The starting design was a 94-residue minibinder modelled against the protein THEM6. Its second strand lay along the edge of a target strand, pairing backbone to backbone, while its second and fourth helices rested on a neighbouring, largely hydrophobic patch and an adjoining loop.

Target sequence: MIYLLLASFFKPRLPIVKPENALVMRVLPNDLDINIHMNNGRYLTICDLSRVDMFIRTGLAKTMYKEGWIPVVSEHTMKYKKPLNPFQKYEVTMQITGWDEKSFHMIHTFLVNGKVMAEGTSFGCVLSKSGVIPPEKVMETVTRRLEAKNAGR

Starting design: HPNRARIRVRVDRRVLPDGTVEERERVEMEGELSPAALAAARRIDPMAFARAALSSRRGFRRAKRRLERILGGPLPEDITPIQLLMVLAALKSQ

Co-folded model of the target and the binder:
């Protein structure tokens, strides 16, 4: 888990507009519930890893750190279609699909050989000392910072 | 004015006609916080709060107790650190 998060710093950058990522993983013994399938709480942890990977690679993580902002999931929905079995290789993809006035909208998809095994939908907001930062302002801030970084090269 | 807010971490589960299990997790808040409680919530630095809640058991207990004081009542005993951040987001959205 720690090694997966560190690897994100060495992966190719992602665009800030409608970013998509993928993690390739395997169901391990510590992921299983008493029914010998991937535990439901573990899906949520994997979704967290996908978000961190994306935030690092888009520049959102550094931007939020510099602004004193934190991202928080305000709601999450999981649809479990087919269980993940022990040692099964799977892919989890994530994309930011849009936002409303308060929250970013994100989709997570768990795939085995292209077949959807589970889907997640999450709403994330960005908190500051002054309250919730509208997603449009978050996007303006990160875009401005990335443009300034490129220009100052 | 007494605090009359209650916070619940709601997990709704249903089985759809095709056998898919749908599970939805969110924080619900009922009632209203006093002006003093709202002011206390606004003073919380989210980054410092998240660091405390996520870095140690002692930090987590302190962060939980802080939110319980604002709410005027207990949070669920089994609340996770991530769910605690969901509560903070709900408070700051007021």

All structures and effects described here came from calculation, and none was measured in an experiment.

S93→A left predicted affinity essentially unchanged. Serine and alanine alike, at the end of the binder's fourth helix, only grazed the target's K102 and V132, so the hydroxyl seemed to contribute little. The starting design remained the working design.

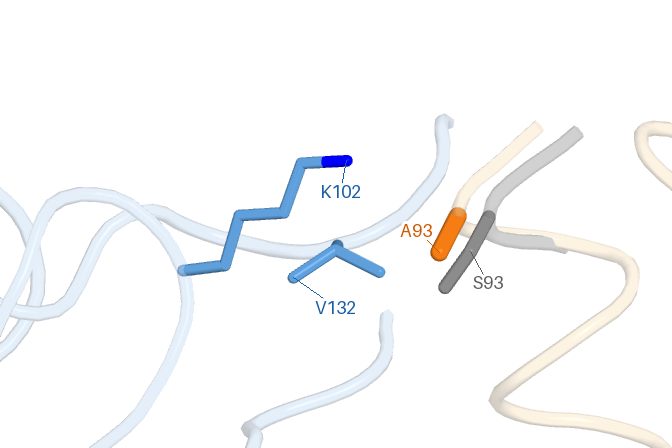
S93→A beside target K102 and V132, with the old side chain gray, the new one orange and target residues blue. In every panel, a dashed line is a polar contact in that particular model; the text goes by what most predictions agree on, which may be fewer bonds.

P46→A was disfavored by the calculation. The proline, in the binder's second helix, had packed against target I70, L127, S128 and K129, whereas alanine reached only L127. Binder M47 also lost target Y65, though binder S93 gained a backbone hydrogen bond to target K102. The ring probably filled a space that a methyl group could not, and it was retained.

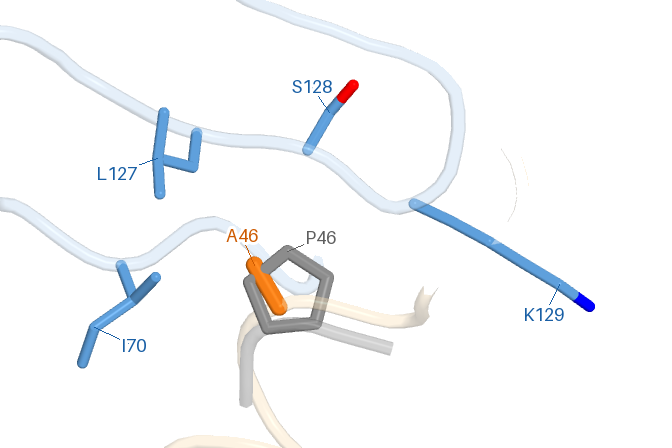
P46→A with target I70, L127, S128 and K129.

With E22→Q + R24→S + E25→R + K92→L, predicted affinity fell. On the binder's pairing strand, Q22 kept the old contacts and R25 added packing on target L44, but S24 traded a salt bridge with target E75 for a hydrogen bond and packing with T77. In the fourth helix, L92 touched target L127 but could not donate lysine's hydrogen bond to the K129 backbone. Either polar loss may have mattered, as may the loosened packing of the second helix. The set was dropped.

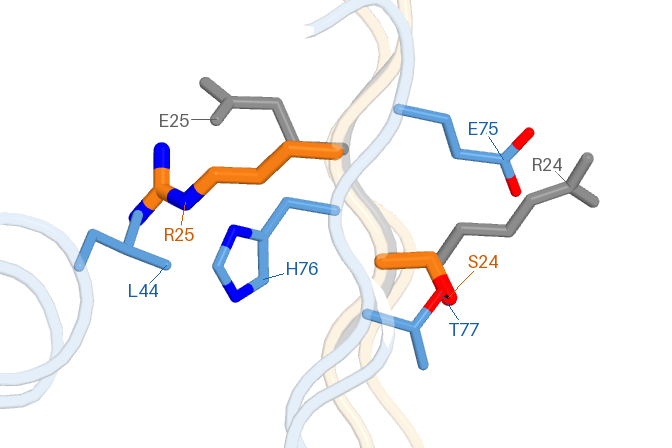
E25→R and R24→S with target L44, E75, H76 and T77.

I82→K raised predicted affinity. Isoleucine, in the binder's fourth helix, had made no lasting contact, while lysine formed a salt bridge with target D48, despite the like charge of target R51 nearby. Binder S93 also gained a backbone hydrogen bond to target K102. Giving D48 a polar partner was the likely benefit, and this became the working design.

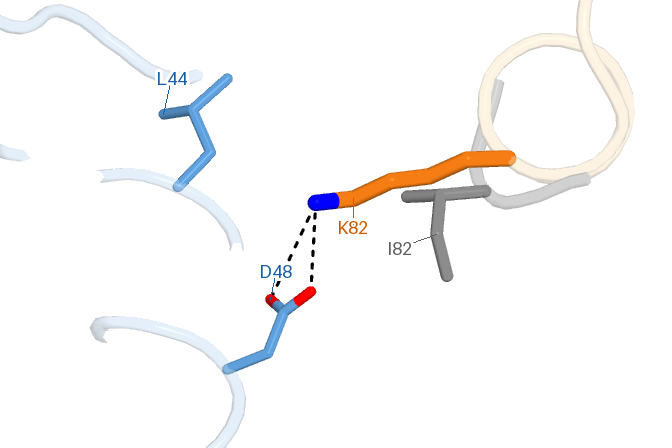
I82→K near target L44 and D48.

The calculation favored R26→H + A50→E, and both were carried forward. Histidine packed on target E75 as arginine had. In the binder's second helix, glutamate lay against target I70, which alanine had hardly reached, and binder M47 packed there too. Better coverage of I70, perhaps by glutamate's methylene groups, could explain the gain, although neither substitution was tested alone.

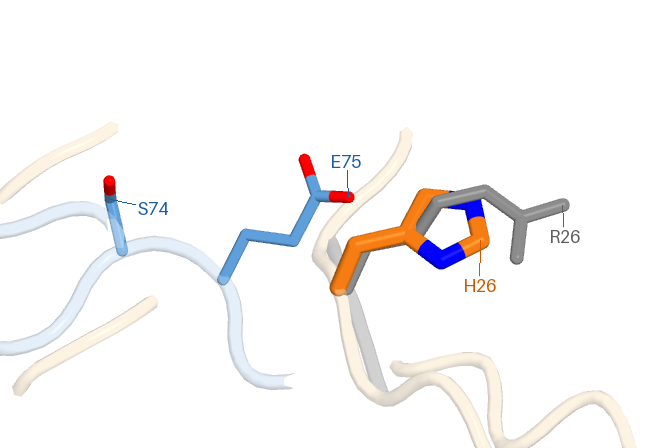
R26→H beside target S74 and E75.

Predicted affinity fell sharply with P46→L, which was discarded. Leucine still touched target I70, L127 and S128 but missed K129, and its binder neighbours suffered: D45 lost target K129 and M47 lost I70. Since a smaller and a larger side chain had both fared worse, proline's compact shape and rigid backbone probably mattered more than hydrophobicity alone.

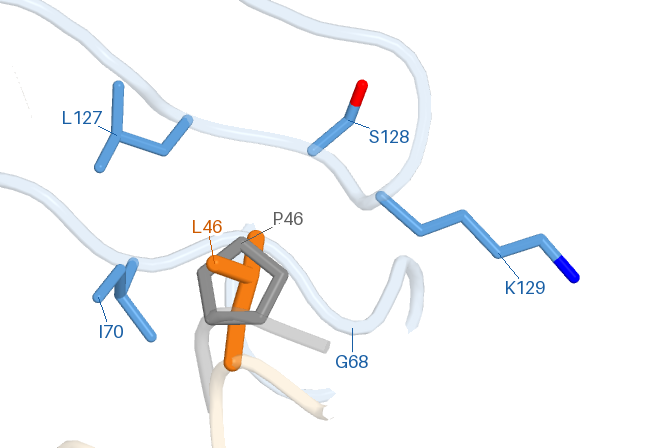
P46→L among target G68, I70, L127, S128 and K129.

E22→T + E23→D + I44→T + M47→D was disfavored and set aside. On the binder strand, T22 no longer reached target T77, and the shorter D23 lost a hydrogen bond to target N40. T44 remained marginal, like the isoleucine before it. D47 gave up target Y65 and G68 and placed a charge against I70, with which binder E50 lost contact. Thinner packing was a plausible cause, but no one substitution could be blamed.

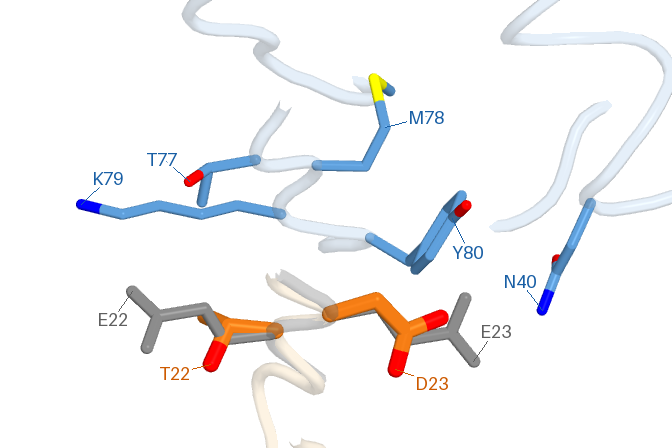
E23→D and E22→T with target N40, T77, M78, K79 and Y80.

E23→D + V27→S + R42→L + P46→G was strongly disfavored and was not kept. The calculation could not place this binder reliably, so there were no new contacts to interpret. Binder V27 and R42 had only brushed the target, whereas E23 and P46 had been well engaged. Flexible glycine in place of proline was a reasonable suspect, given the other results at that position.

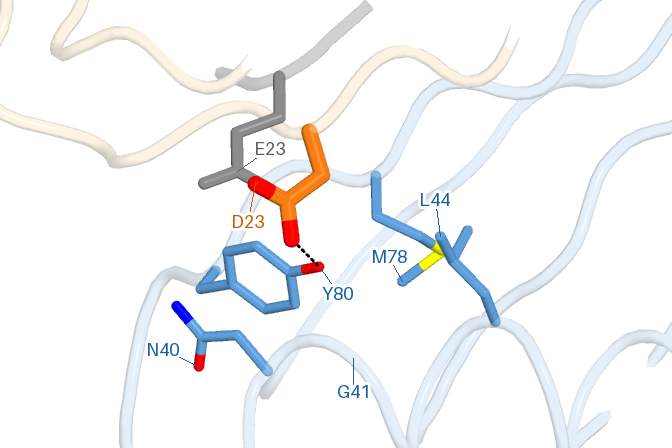
E23→D with target N40, G41, L44, M78 and Y80.

K82→N made no appreciable difference to predicted affinity. Asparagine replaced the salt bridge to target D48 with a hydrogen bond and removed the positive charge near R51, while binder M86 gained packing on target V73 and S74. A neutral donor thus appeared to serve about as well as a cation. The working design kept lysine.

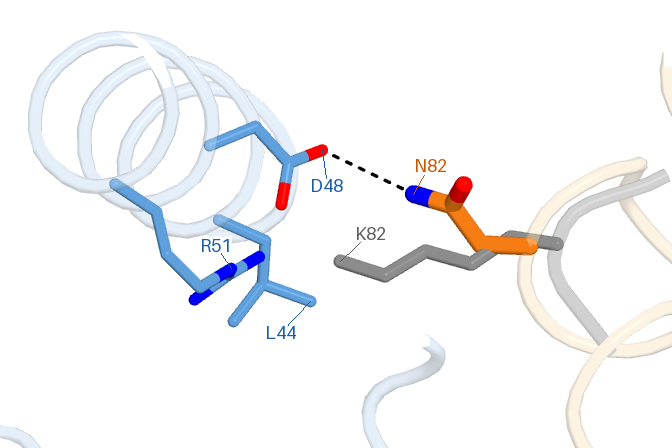
K82→N with target L44, D48 and R51.

S93→A, tried on the current working design, was again neutral in the calculation. Serine had just skimmed target V132, and the alanine variant made a backbone hydrogen bond to target K102. That bond brought no evident benefit, and serine stayed.

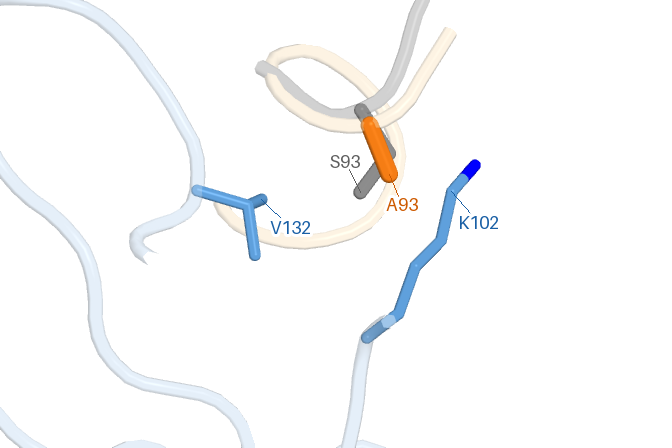
S93→A near target K102 and V132.

Predicted affinity held steady with L85→M. Both side chains packed from the binder's fourth helix onto target V72, suggesting that this spot accepted nonpolar groups of similar size, branched or not. Leucine was retained.

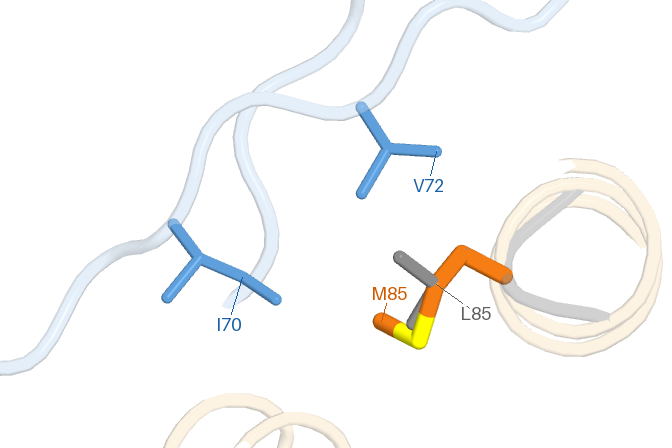
L85→M beside target I70 and V72.

With L16→Y + H26→R + L91→M + S93→A, predicted affinity rose, and all four entered the working design. The direct changes were modest: Y16 grazed target K79, the restored R26 packed on E75, M91 made no steady contact, and A93 bonded through its backbone to K102. Elsewhere, binder R42 and K92 settled on target G131, and binder D45 formed a salt bridge with K129, while binder T20 lost K79 and E23 lost its bond to N40. A closer fit to the target loop may have been responsible, but the credit could not be assigned to any one substitution.

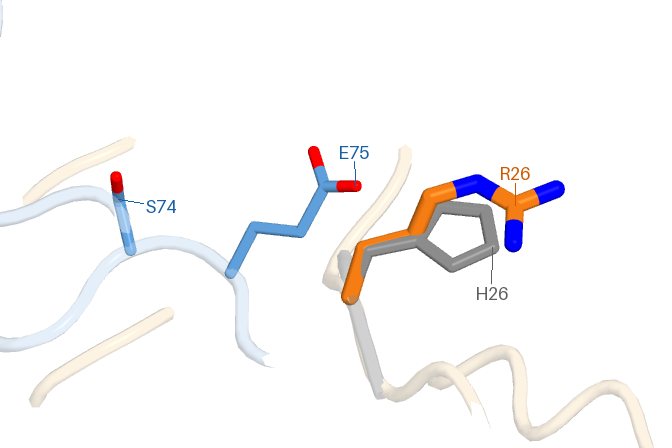
H26→R next to target S74 and E75.

K92→R caused a large fall in predicted affinity, so lysine stayed. It had packed on target L127 and G131 and hydrogen-bonded to the S128 backbone. Arginine bonded to the backbones of S128 and K129 but lost that packing, and binder R42, D45 and A93 lost their respective links to target G131, K129 and K102. The broad guanidinium group probably disturbed the fit around the loop, even though the charge was conserved.

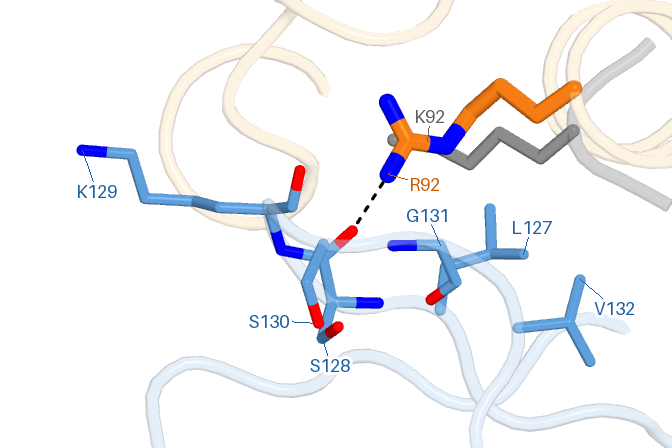
K92→R against the target segment from L127 to V132.

The calculation was indifferent to R24→K. Lysine preserved the salt bridge with target E75 and packed on that residue instead of T77, while binder A93 lost its bond to target K102. On this strand, unlike at binder position 92, either cation seemed adequate. Arginine was kept.

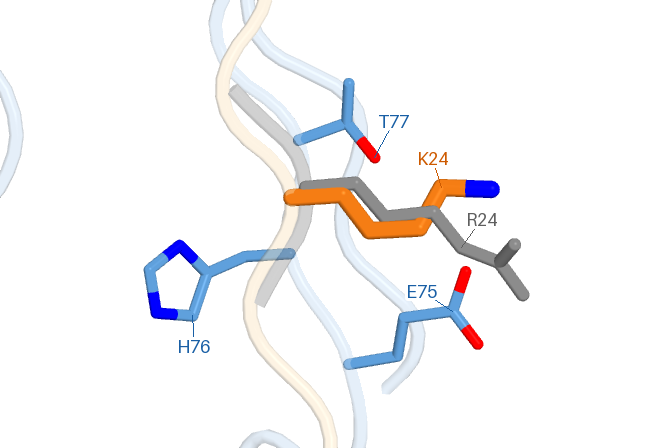
R24→K with target E75, H76 and T77.

E22→G + E23→D + R26→K + A89→E was heavily disfavored and went no further. Glycine lost the packing on target T77 and K79, and it generally suits strands poorly. D23 added a hydrogen bond to target Y80, and K26 still lay on E75. E89 pushed a carboxylate among target V72, C125 and L127, where shedding water would be costly. Binder R42, D45 and A93 also lost their contacts. The glycine and the misplaced charge were both credible causes.

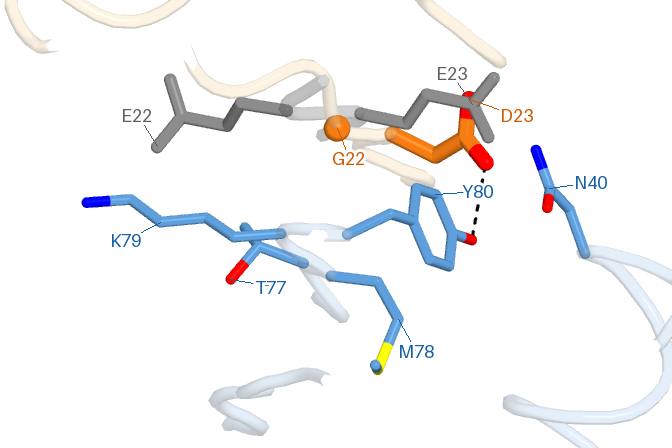
E23→D and E22→G with target N40, T77, M78, K79 and Y80.

A89→S left predicted affinity about where it was. Serine packed on target V72 and L127 just as alanine had, so a small, uncharged polar group was evidently tolerated. Alanine remained in the working design.

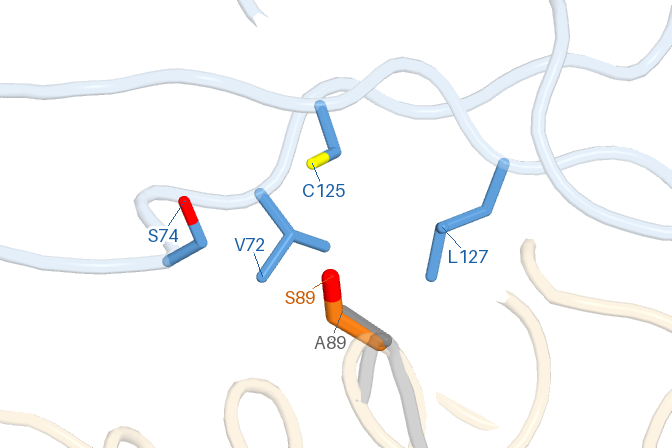
A89→S among target V72, S74, C125 and L127.

M47→Y lowered predicted affinity and was not adopted. Methionine had spanned target Y65, G68 and I70, but tyrosine touched only I70. Binder E50 also lost target I70, and binder A89 lost V72. The stiff ring probably could not follow the surface as the flexible methionine did.

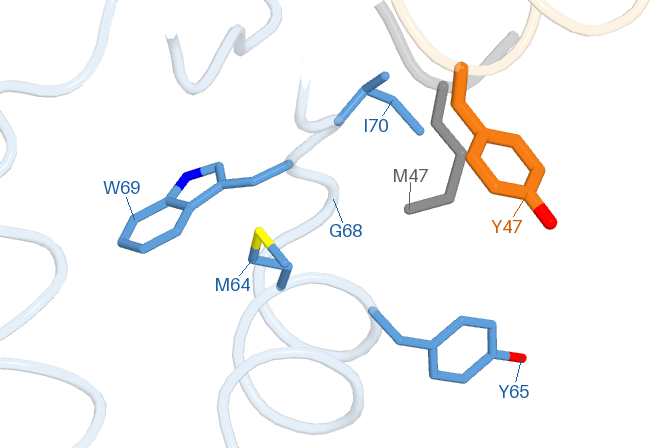
M47→Y with target M64, Y65, G68, W69 and I70.

The best design overall carried L16→Y + A50→E + I82→K + L91→M + S93→A relative to the start. Its predicted affinity was far higher, and its interface was modelled with confidence.

Final design: HPNRARIRVRVDRRVYPDGTVEERERVEMEGELSPAALAAARRIDPMAFERAALSSRRGFRRAKRRLERILGGPLPEDITPKQLLMVLAAMKAQ

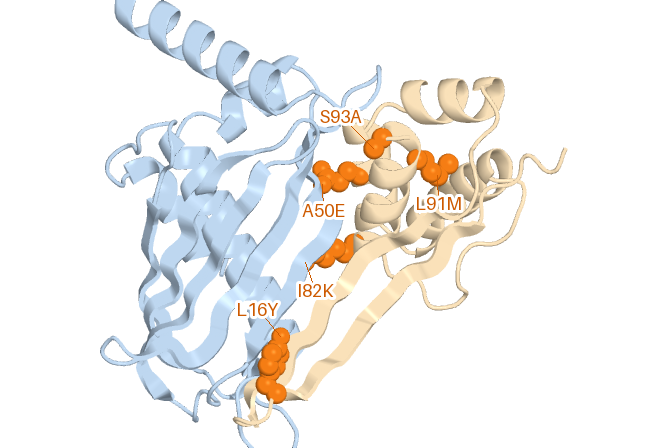
The final complex, with the target pale blue, the binder pale orange and side chains that differ from the start as orange spheres.

Taken together, the predictions favored a binder that paired its residues 21, 23 and 25 with the backbone of target Y80, M78 and H76, and offered arginine or lysine at 24 to target E75. Over the target's hydrophobic patch, they favored proline at binder position 46 and methionine at 47, possibly helped by glutamate at 50 against I70. Target V72 and L127 were covered by leucine or methionine at binder position 85, leucine at 88 and a small residue at 89. Target D48 was best met by a polar donor at 82, either lysine or asparagine, and the target loop from S128 to G131 by lysine at 92, alongside binder R42 and D45.

The clearest things to avoid, by the calculation, were replacing binder P46, putting tyrosine at 47 and putting arginine at 92. Shortened side chains on the pairing strand and acidic residues at 47 or 89 also appeared in disfavored designs, though only in combination with other substitutions.